Interviewer: The target is a polymer-forming cytoskeletal protein from Acetobacteraceae, possibly one domain of it: MGGPLPASAAPQRPQAPQEAERRTLVVGKGISLQGTVSDAERLVVEGTVESQMIHAHELNISGTGVFKGEVEVENAEVAGVFDGTITARGNLVIRATGRVLGVARCRRLQVEDGGQLSGRMEMLTDNNPPRMGVPAFPSAEPAEV

The starting design is a 63-residue minibinder: GPESRAVVPPDSVSMDARIVLRDRRLRIEYIDRDGRERVVRLQLPPGVNSFTMDRDGEIRLIQ

Co-folded model of the target and the binder:
Amino acid sequence: MGGPLPASAAPQRPQAPQEAERRTLVVGKGISLQGTVSDAERLVVEGTVESQMIHAHELNISGTGVFKGEVEVENAEVAGVFDGTITARGNLVIRATGRVLGVARCRRLQVEDGGQLSGRMEMLTDNNPPRMGVPAFPSAEPAEV
Amino acid sequence: GPESRAVVPPDSVSMDARIVLRDRRLRIEYIDRDGRERVVRLQLPPGVNSFTMDRDGEIRLIQ
């Protein structure tokens, strides 16, 4: 007893224009950006970014992408290489080709088969906000210069 | 069984760690709060190719 409600799932009409106002920066494949980015809602890295601190809502590092430096976002998806300090106040997803080196702070970590994280990991909670600490780890991955 | 679940100690909010998932073999190397090196190994079943870890250190298999 207690069957589900009948769901006449008509195909949804294509698209929704709700995302038309996002401020998106794409660093395309083969492009190298050195500097900083302010007020981007979404940053897509297919090339190389080196920056001291970037704030955005969403970070996507594609399989060809390399990010070096510091970033604070709500959600991050890494299919390429991140080297530095990343804070994802929500989810950090490391895709099958992804590597995260250095310091990762996130509320929820997801790793796909093939993904890798090495360095310092901090799991964020409502009662333990992000902080900068001195890493005390042995050199687990010598991705330094 | 319960091999689909493993736990990194929940009182570690910050830890030195290396996490590698390859060929559905999960290896988590970390240093616990006493300074001891620890290793967690978990074989993901076929058809499961990712996991999540939440703030309590609980590992859950997805997909």
């Amino acid at each position: 007893m207690g069957g589900p409600l009948p769901a006449s799932a008509a195909p949804q009409r294509p698209q929704a224009p709700q995302e038309a106002e996002r401020r998106t920066l794409v660093v395309g494949k083969g492009i190298s950006l050195q500097g900083t980015v302010s007020d981007a809602e979404r940053l897509v890295v297919e090339g190389t970014v080196e920056s001291q601190m970037i704030h955005a809502h969403e970070l996507n590092i594609s399989g060809t992408g390399v990010f070096k430096g510091e970033v604070e976002v709500e959600n991050a998806e890494v299919a390429g290489v991140f080297d530095g300090t990343i804070t994802a106040r929500g989810n950090l997803v490391i895709r099958a080709t992804g590597r995260v080196l250095g310091v990762a702070r996130c509320r929820r970590l997801q790793v796909e088969d093939g993904g890798q994280l090495s360095g310092r990991m901090e799991m964020l909670t409502d009662n333990n906000p992000p902080r900068m600490g001195v890493p005390a780890f042995p050199s687990a991955e010598p991705a330094e210069v | 069984g319960p091999e689909s679940r493993a736990v990194v100690p929940p009182d570690s909010v910050s830890m030195d760690a290396r996490i590698v998932l390859r060929d559905r073999r999960l290896r988590i190397e970390y240093i616990d709060r006493d300074g001891r090196e620890r290793v967690v190994r978990l074989q993901l079943p076929p058809g499961v190719n990712s996991f999540t870890m939440d703030r309590d250190g609980e590992i859950r298999l997805i997909q």

Where does it sit?

Designer: It lies along target residues 107 to 125, mostly strands; any number above 63 belongs to the target. One binder strand, including Met15, Ala17, Ile19 and Leu21, makes backbone hydrogen bonds with the target between Gly114 and Met121. Another, including Asn49, Phe51 and Met53, pairs with the stretch from Leu109 to Asp113. All structures and binding outcomes here are computed predictions, not measurements. Each variant is compared with the parent sequence, the best design so far.

Interviewer: Consider Ala17 to Ser. Does it raise, lower or preserve binding?

Designer: It lowers predicted binding. Ala17 pairs its backbone with target Gly119, whereas the variant has no reliable placement. Serine could make the same backbone bond, so its polar hydroxyl may be the difficulty.

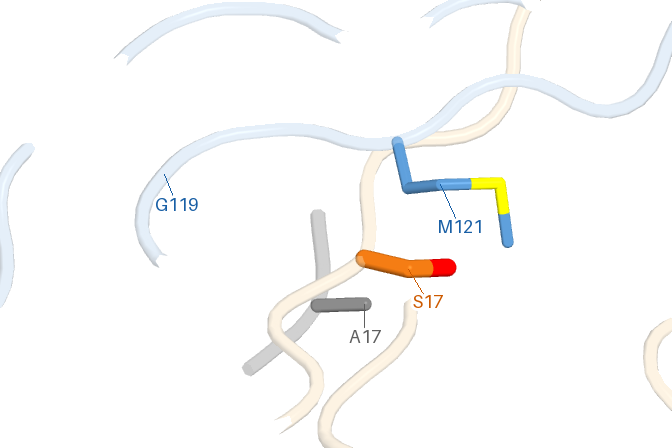
Ala17 to Ser near target Gly119 and Met121, with the old side chain gray, the new one orange and target residues blue. Only one of the repeated predictions is pictured each time, with dashes for its possible hydrogen bonds; a bond that most other predictions lack is treated as absent in the text.

Interviewer: After Ala17 to Gln and Thr52 to Asn, does binding go down?

Designer: Yes, it is predicted to go down. Thr52 rests against target Arg108 and Gln110 in the parent sequence, but the variant's contacts are uncertain. Glutamine again makes position 17 polar, and asparagine suits strands less well than threonine. Either could contribute.

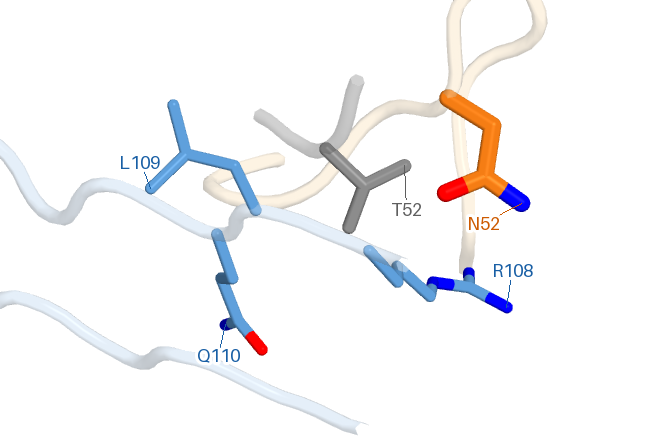
Thr52 to Asn, overlaid on the parent pose beside target Arg108, Leu109 and Gln110.

Interviewer: Is binding lost with Leu21 to Gln, Thr52 to Ile, Asp54 to Glu and Arg55 to Ser?

Designer: Yes, modelled binding declines, and no dependable arrangement emerges. Leu21 nestles against target Val111, Glu112 and Asp113, so a polar replacement may fit poorly, though the four edits cannot be separated.

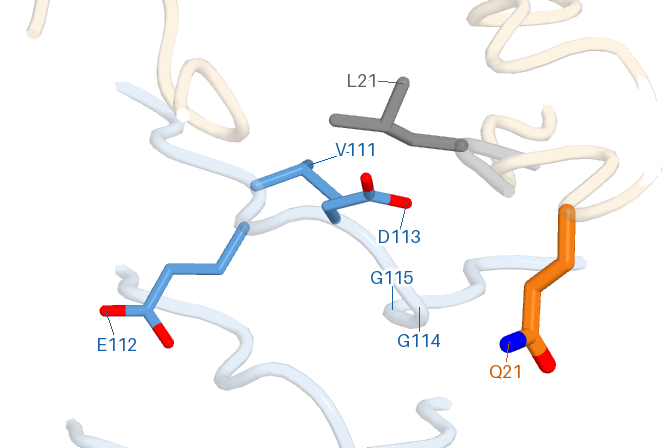
Leu21 to Gln, overlaid on the parent pose beside target Val111 through Gly115.

Interviewer: For Asp23 to Thr, which way does binding move, if at all?

Designer: Downward, in the prediction. Asp23 sits in a loop and has a backbone hydrogen bond to target Asp113; threonine's placement is unresolved. That contact alone does not explain the decline.

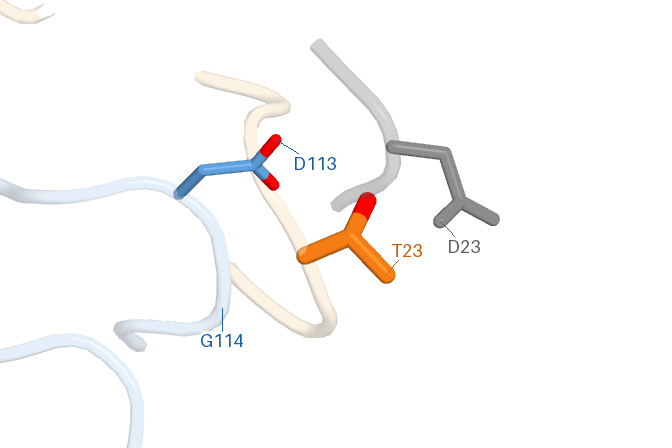
Asp23 to Thr, overlaid on the parent pose beside target Asp113 and Gly114.

Interviewer: Ser14 to Lys, Leu21 to Tyr, Asn49 to Lys and Phe51 to Lys would together impair recognition. True?

Designer: True, recognition is predicted to suffer, with no clear docking position. Leu21 and Phe51 both touch target Val111. Extra bulk and a charge beside that nonpolar residue may be costly, as may losing Ser14's hydrogen bonds to target Arg120 and Glu122.

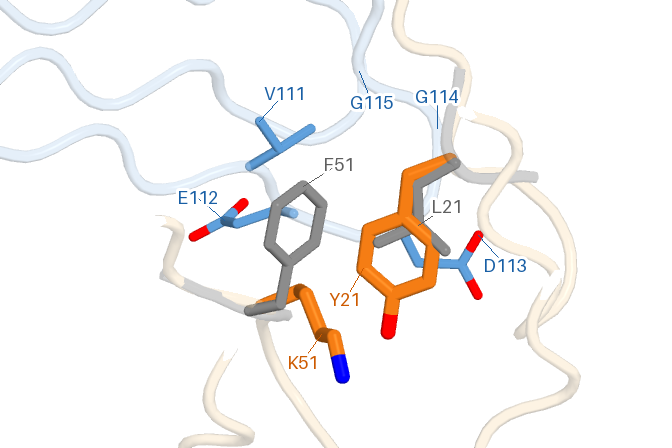
Leu21 to Tyr and Phe51 to Lys, overlaid on the parent pose beside target Val111 through Gly115.

Interviewer: Consider Phe51 to His with Arg55 to Val. Is binding raised, lowered or preserved?

Designer: Lowered, as computed, and the complex is poorly defined. Histidine offers target Val111 a smaller, more polar ring, while valine may not reach target Thr125 as Arg55 does. Neither effect is isolated.

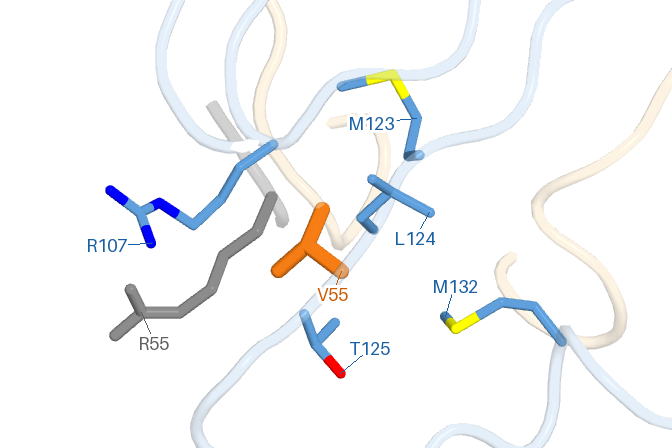
Arg55 to Val near target Arg107, Met123 and Thr125.

Interviewer: After Ile19 to Leu, does binding go down?

Designer: Yes, predicted binding falls. Ile19 lies against target Leu117 and Met121, while the variant cannot be placed with confidence. Both side chains are nonpolar and equal in size, so shape probably matters: isoleucine branches next to the backbone, which favors strands. The starting design remains the parent sequence.

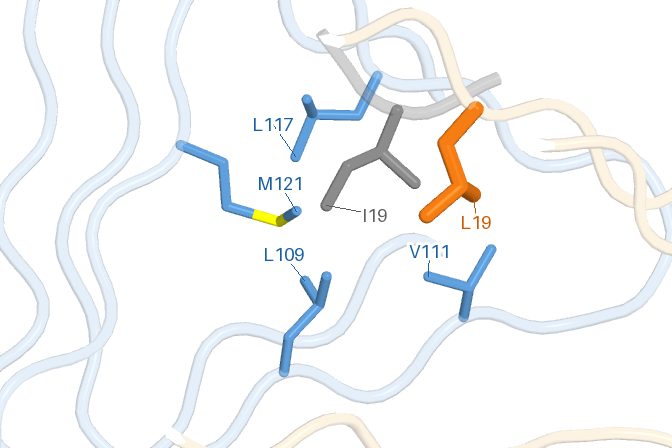
Ile19 to Leu among target Leu109, Val111, Leu117 and Met121.

Interviewer: Is binding lost with Val13 to Gly?

Designer: No, a gain is predicted, and the edit is carried forward. Val13 has a backbone bond to target Met123, whereas glycine only grazes Met121 through Met123. Ile19's packing against target Leu117 and Ser50's hydrogen bond to target Gln110 also disappear, though both return later. These losses do not explain the gain; perhaps glycine relieves strain in the loop.

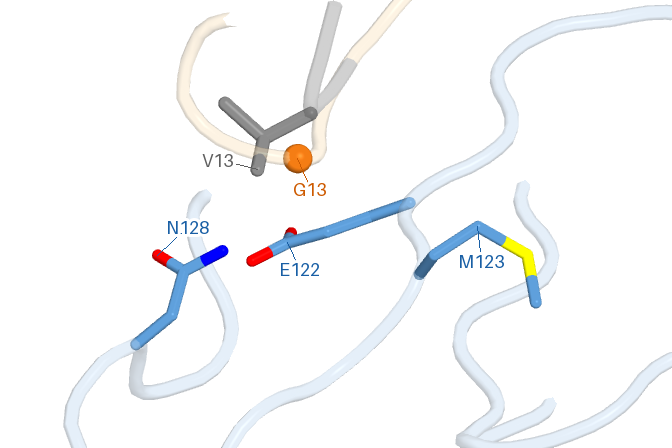
Val13 to Gly near target Glu122, Met123 and Asn128.

Interviewer: For Ala17 to Val, what is the direction of any change?

Designer: Upward: modelled binding improves, and Val17 joins the parent sequence. Both residues now pair with target Gly119 and touch Met121. Valine's larger nonpolar surface and preference for strands may help. That fits the poorer serine and glutamine variants, although those come from an earlier parent.

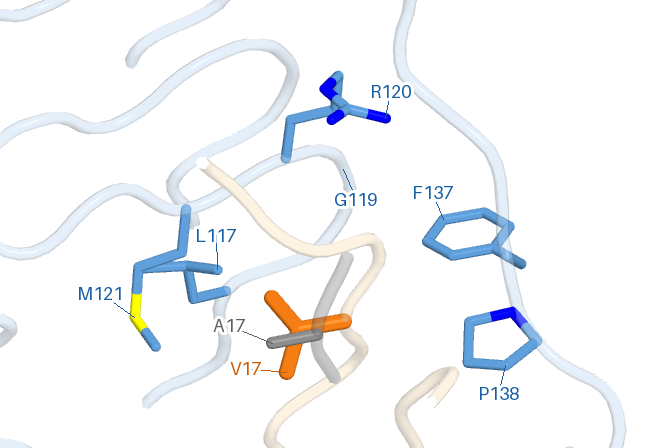
Ala17 to Val beside target Leu117, Gly119, Arg120 and Met121.

Interviewer: Ser14 to Leu with Thr52 to Val would impair recognition. True?

Designer: Not true; predicted recognition improves, and both edits stay. Position 14 trades a hydrogen bond to target Arg120 for broader packing across Val103, Arg105 and Arg120 through Glu122. Val52 keeps threonine's contacts with target Arg108 and Gln110, and binder Val8 gains one with Met121. The added packing plausibly helps, but neither edit appears alone.

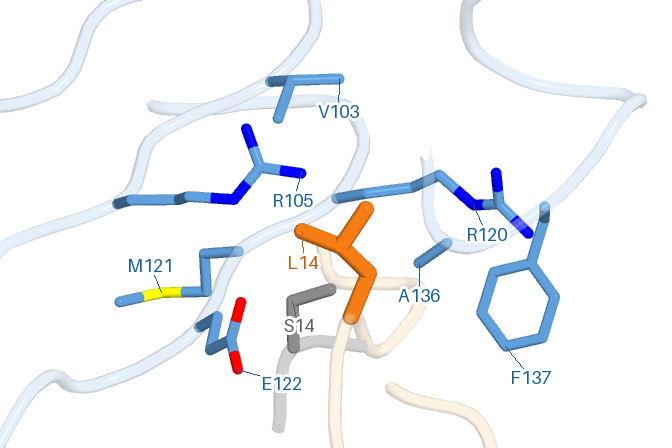
Ser14 to Leu beside target Val103, Arg105 and Arg120 through Glu122.

Interviewer: Consider Asp56 to Asn. Does it raise, lower or preserve binding?

Designer: It roughly preserves predicted binding. Neither residue makes a lasting target contact from this loop, and the parent sequence keeps Asp56.

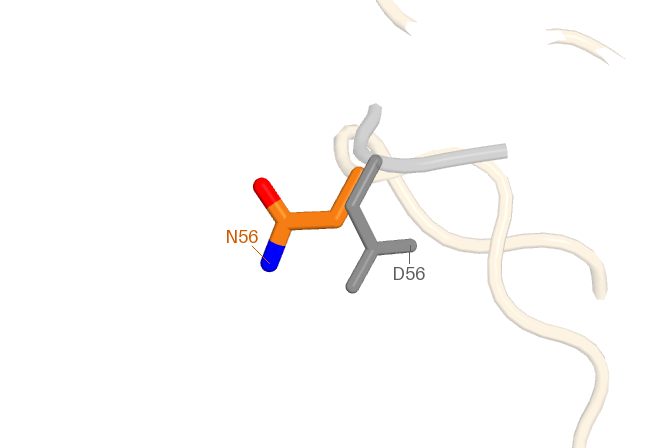
Asp56 to Asn, with no target residue close enough to be drawn.

Interviewer: After Ser50 to Ile and Phe51 to His, does binding go down?

Designer: Yes, computed binding drops sharply, leaving no trustworthy pose. Isoleucine lacks a hydroxyl to replace Ser50's hydrogen bond to target Gln110, and histidine puts a polar ring beside Val111. Every variant replacing Phe51 so far fares worse, though always with other edits present.

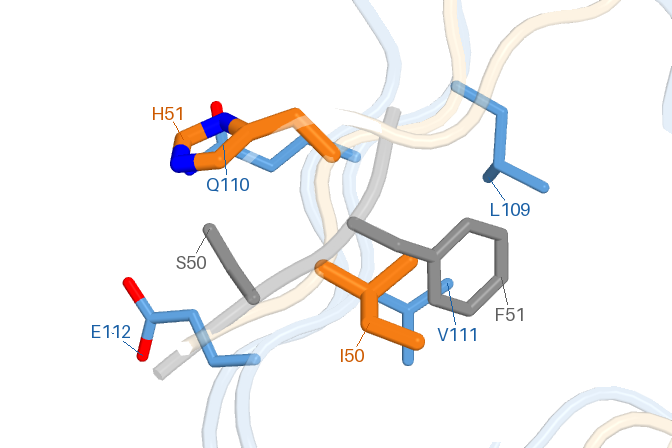
Ser50 to Ile and Phe51 to His, overlaid on the parent pose beside target Leu109 through Glu112.

Interviewer: Is binding lost with Met15 to Tyr and Ile19 to Trp?

Designer: Yes, a large decline is predicted, and the binder's position becomes uncertain. Met15 and Ile19 pair their backbones with target Met121 and Leu117, respectively. Bulky rings may crowd the space those strands need to meet.

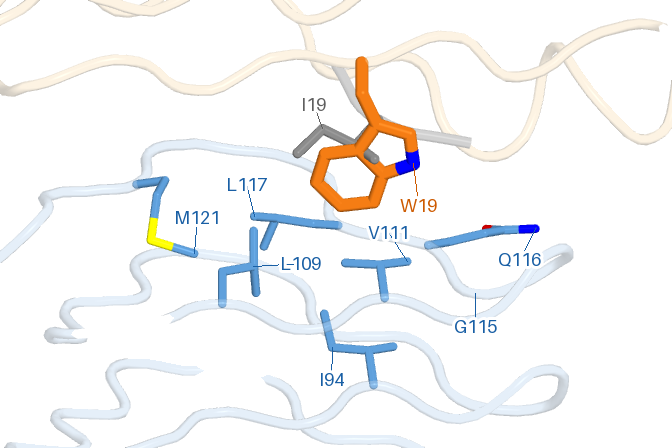
Ile19 to Trp among target Ile94, Leu109, Val111, Leu117 and Met121.

Interviewer: For Pro10 to Thr, Met15 to Asp, Asp16 to Ser and Met53 to Asn, which way does binding move, if at all?

Designer: Steeply downward in the prediction, so the parent sequence stands. Asn53 keeps the backbone bond to target Leu109 but loses methionine's packing against Met121 and Met123. Backbone bonds to target Met121 and Gly119 now come from binder positions 14 and 16, suggesting a slipped strand. The salt bridge to target Arg120 passes from position 16 to 15, position 10 moves from Thr125 to Met123, and Val8 and Leu14 lose nonpolar contacts. The new polar contacts apparently fail to compensate.

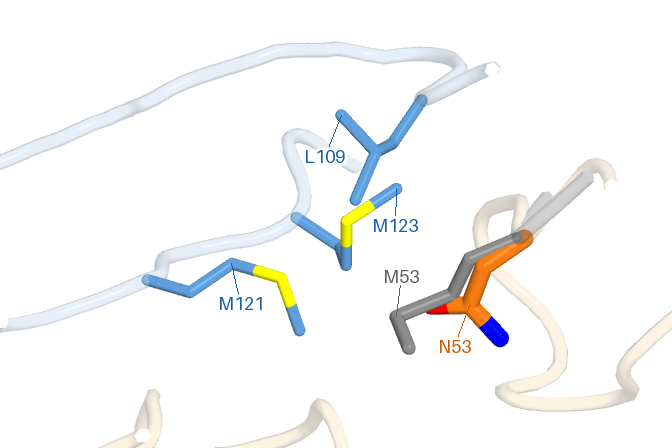
Met53 to Asn beside target Leu109, Met121 and Met123.

Interviewer: Val7 to Arg, Pro10 to Leu, Asp34 to Asn and Arg55 to Pro would impair recognition. True?

Designer: Not true; recognition is expected to improve, and all four are kept. Position 10 shifts from target Thr125 to Met123, a good nonpolar partner for leucine. Pro55 rests against target Arg107 without arginine's like charge, but gives up a backbone bond there, contact with Thr125 and a salt bridge to Asp126. Val8 loses its contacts with both target methionines, and positions 7 and 34 have no steady contact before or after. New packing and reduced repulsion may outweigh the losses.

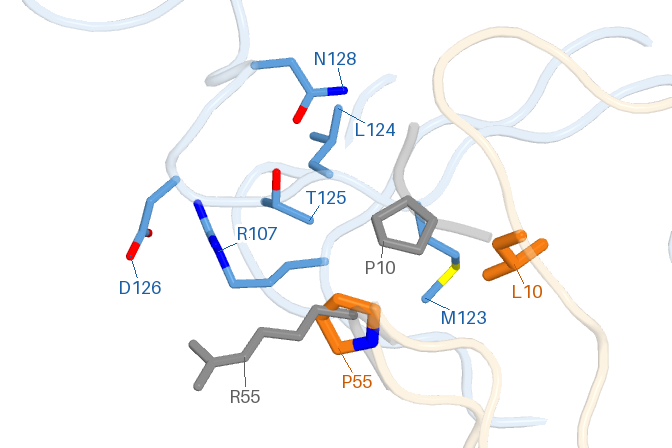
Arg55 to Pro and Pro10 to Leu near target Arg107, Met123, Thr125 and Asp126.

Interviewer: Consider Ser4 to Val, Val8 to Leu, Asp16 to Glu and Pro55 to Lys. Is binding raised, lowered or preserved?

Designer: Raised, by prediction, and these edits are kept too. Lys55 restores the backbone bond to target Arg107 and contact with Thr125; unlike proline, it has a backbone NH to donate. Its positive charge suggests that neutrality is not essential here. Glu16 touches target Arg120 as aspartate does, Leu8 only brushes Met121, and position 4 stays off the interface. Binder Arg60 also no longer sits close to the like-charged target Arg108. No single edit can take the credit.

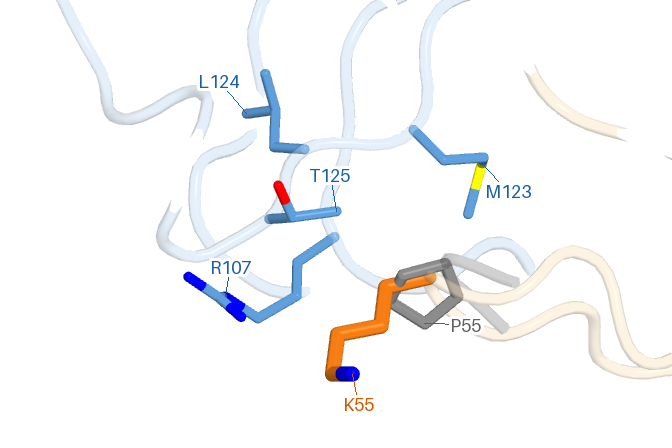
Pro55 to Lys near target Arg107 and Met123 through Thr125.

Interviewer: Which design is best overall?

Designer: That last variant, which has a confidently modelled interface and is predicted to bind far better than the start: GPEVRARLPLDSGLMEVRIVLRDRRLRIEYIDRNGRERVVRLQLPPGVNSFVMDKDGEIRLIQ

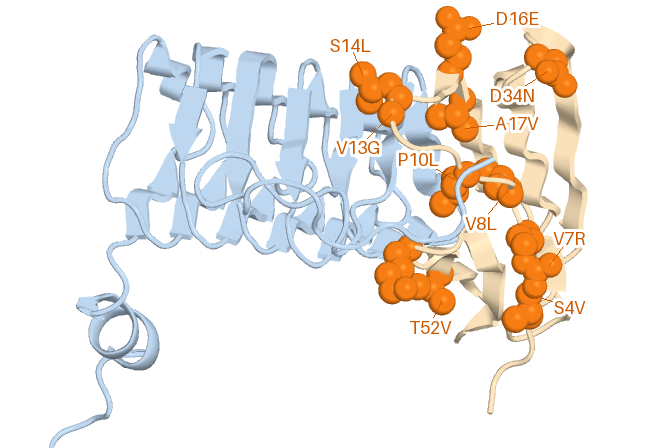
The whole final complex, with the target pale blue, the binder pale orange and side chains that differ from the start as orange spheres.

Interviewer: What does this target want from a binder?

Designer: The predictions favor two strands paired with the target's backbone, through binder positions 15, 17, 19 and 21 and positions 49, 51 and 53. They favor well-fitted nonpolar side chains along them: Val17 and Met53 against target Met121, Ile19 against Leu117, and Leu21 and Phe51 against Val111. Around that core, they favor flexible Gly13, nonpolar Leu10 and Leu14, Asp23 in its loop, a hydroxyl at position 50 for target Gln110, and a residue at 55 that can pair with Arg107.

They disfavor polar replacements in the core, bulky rings at 15 and 19 together, and even leucine at 19. Single edits support the preferences at 13, 17, 19 and 23; the rest are inferred from contacts and combined edits.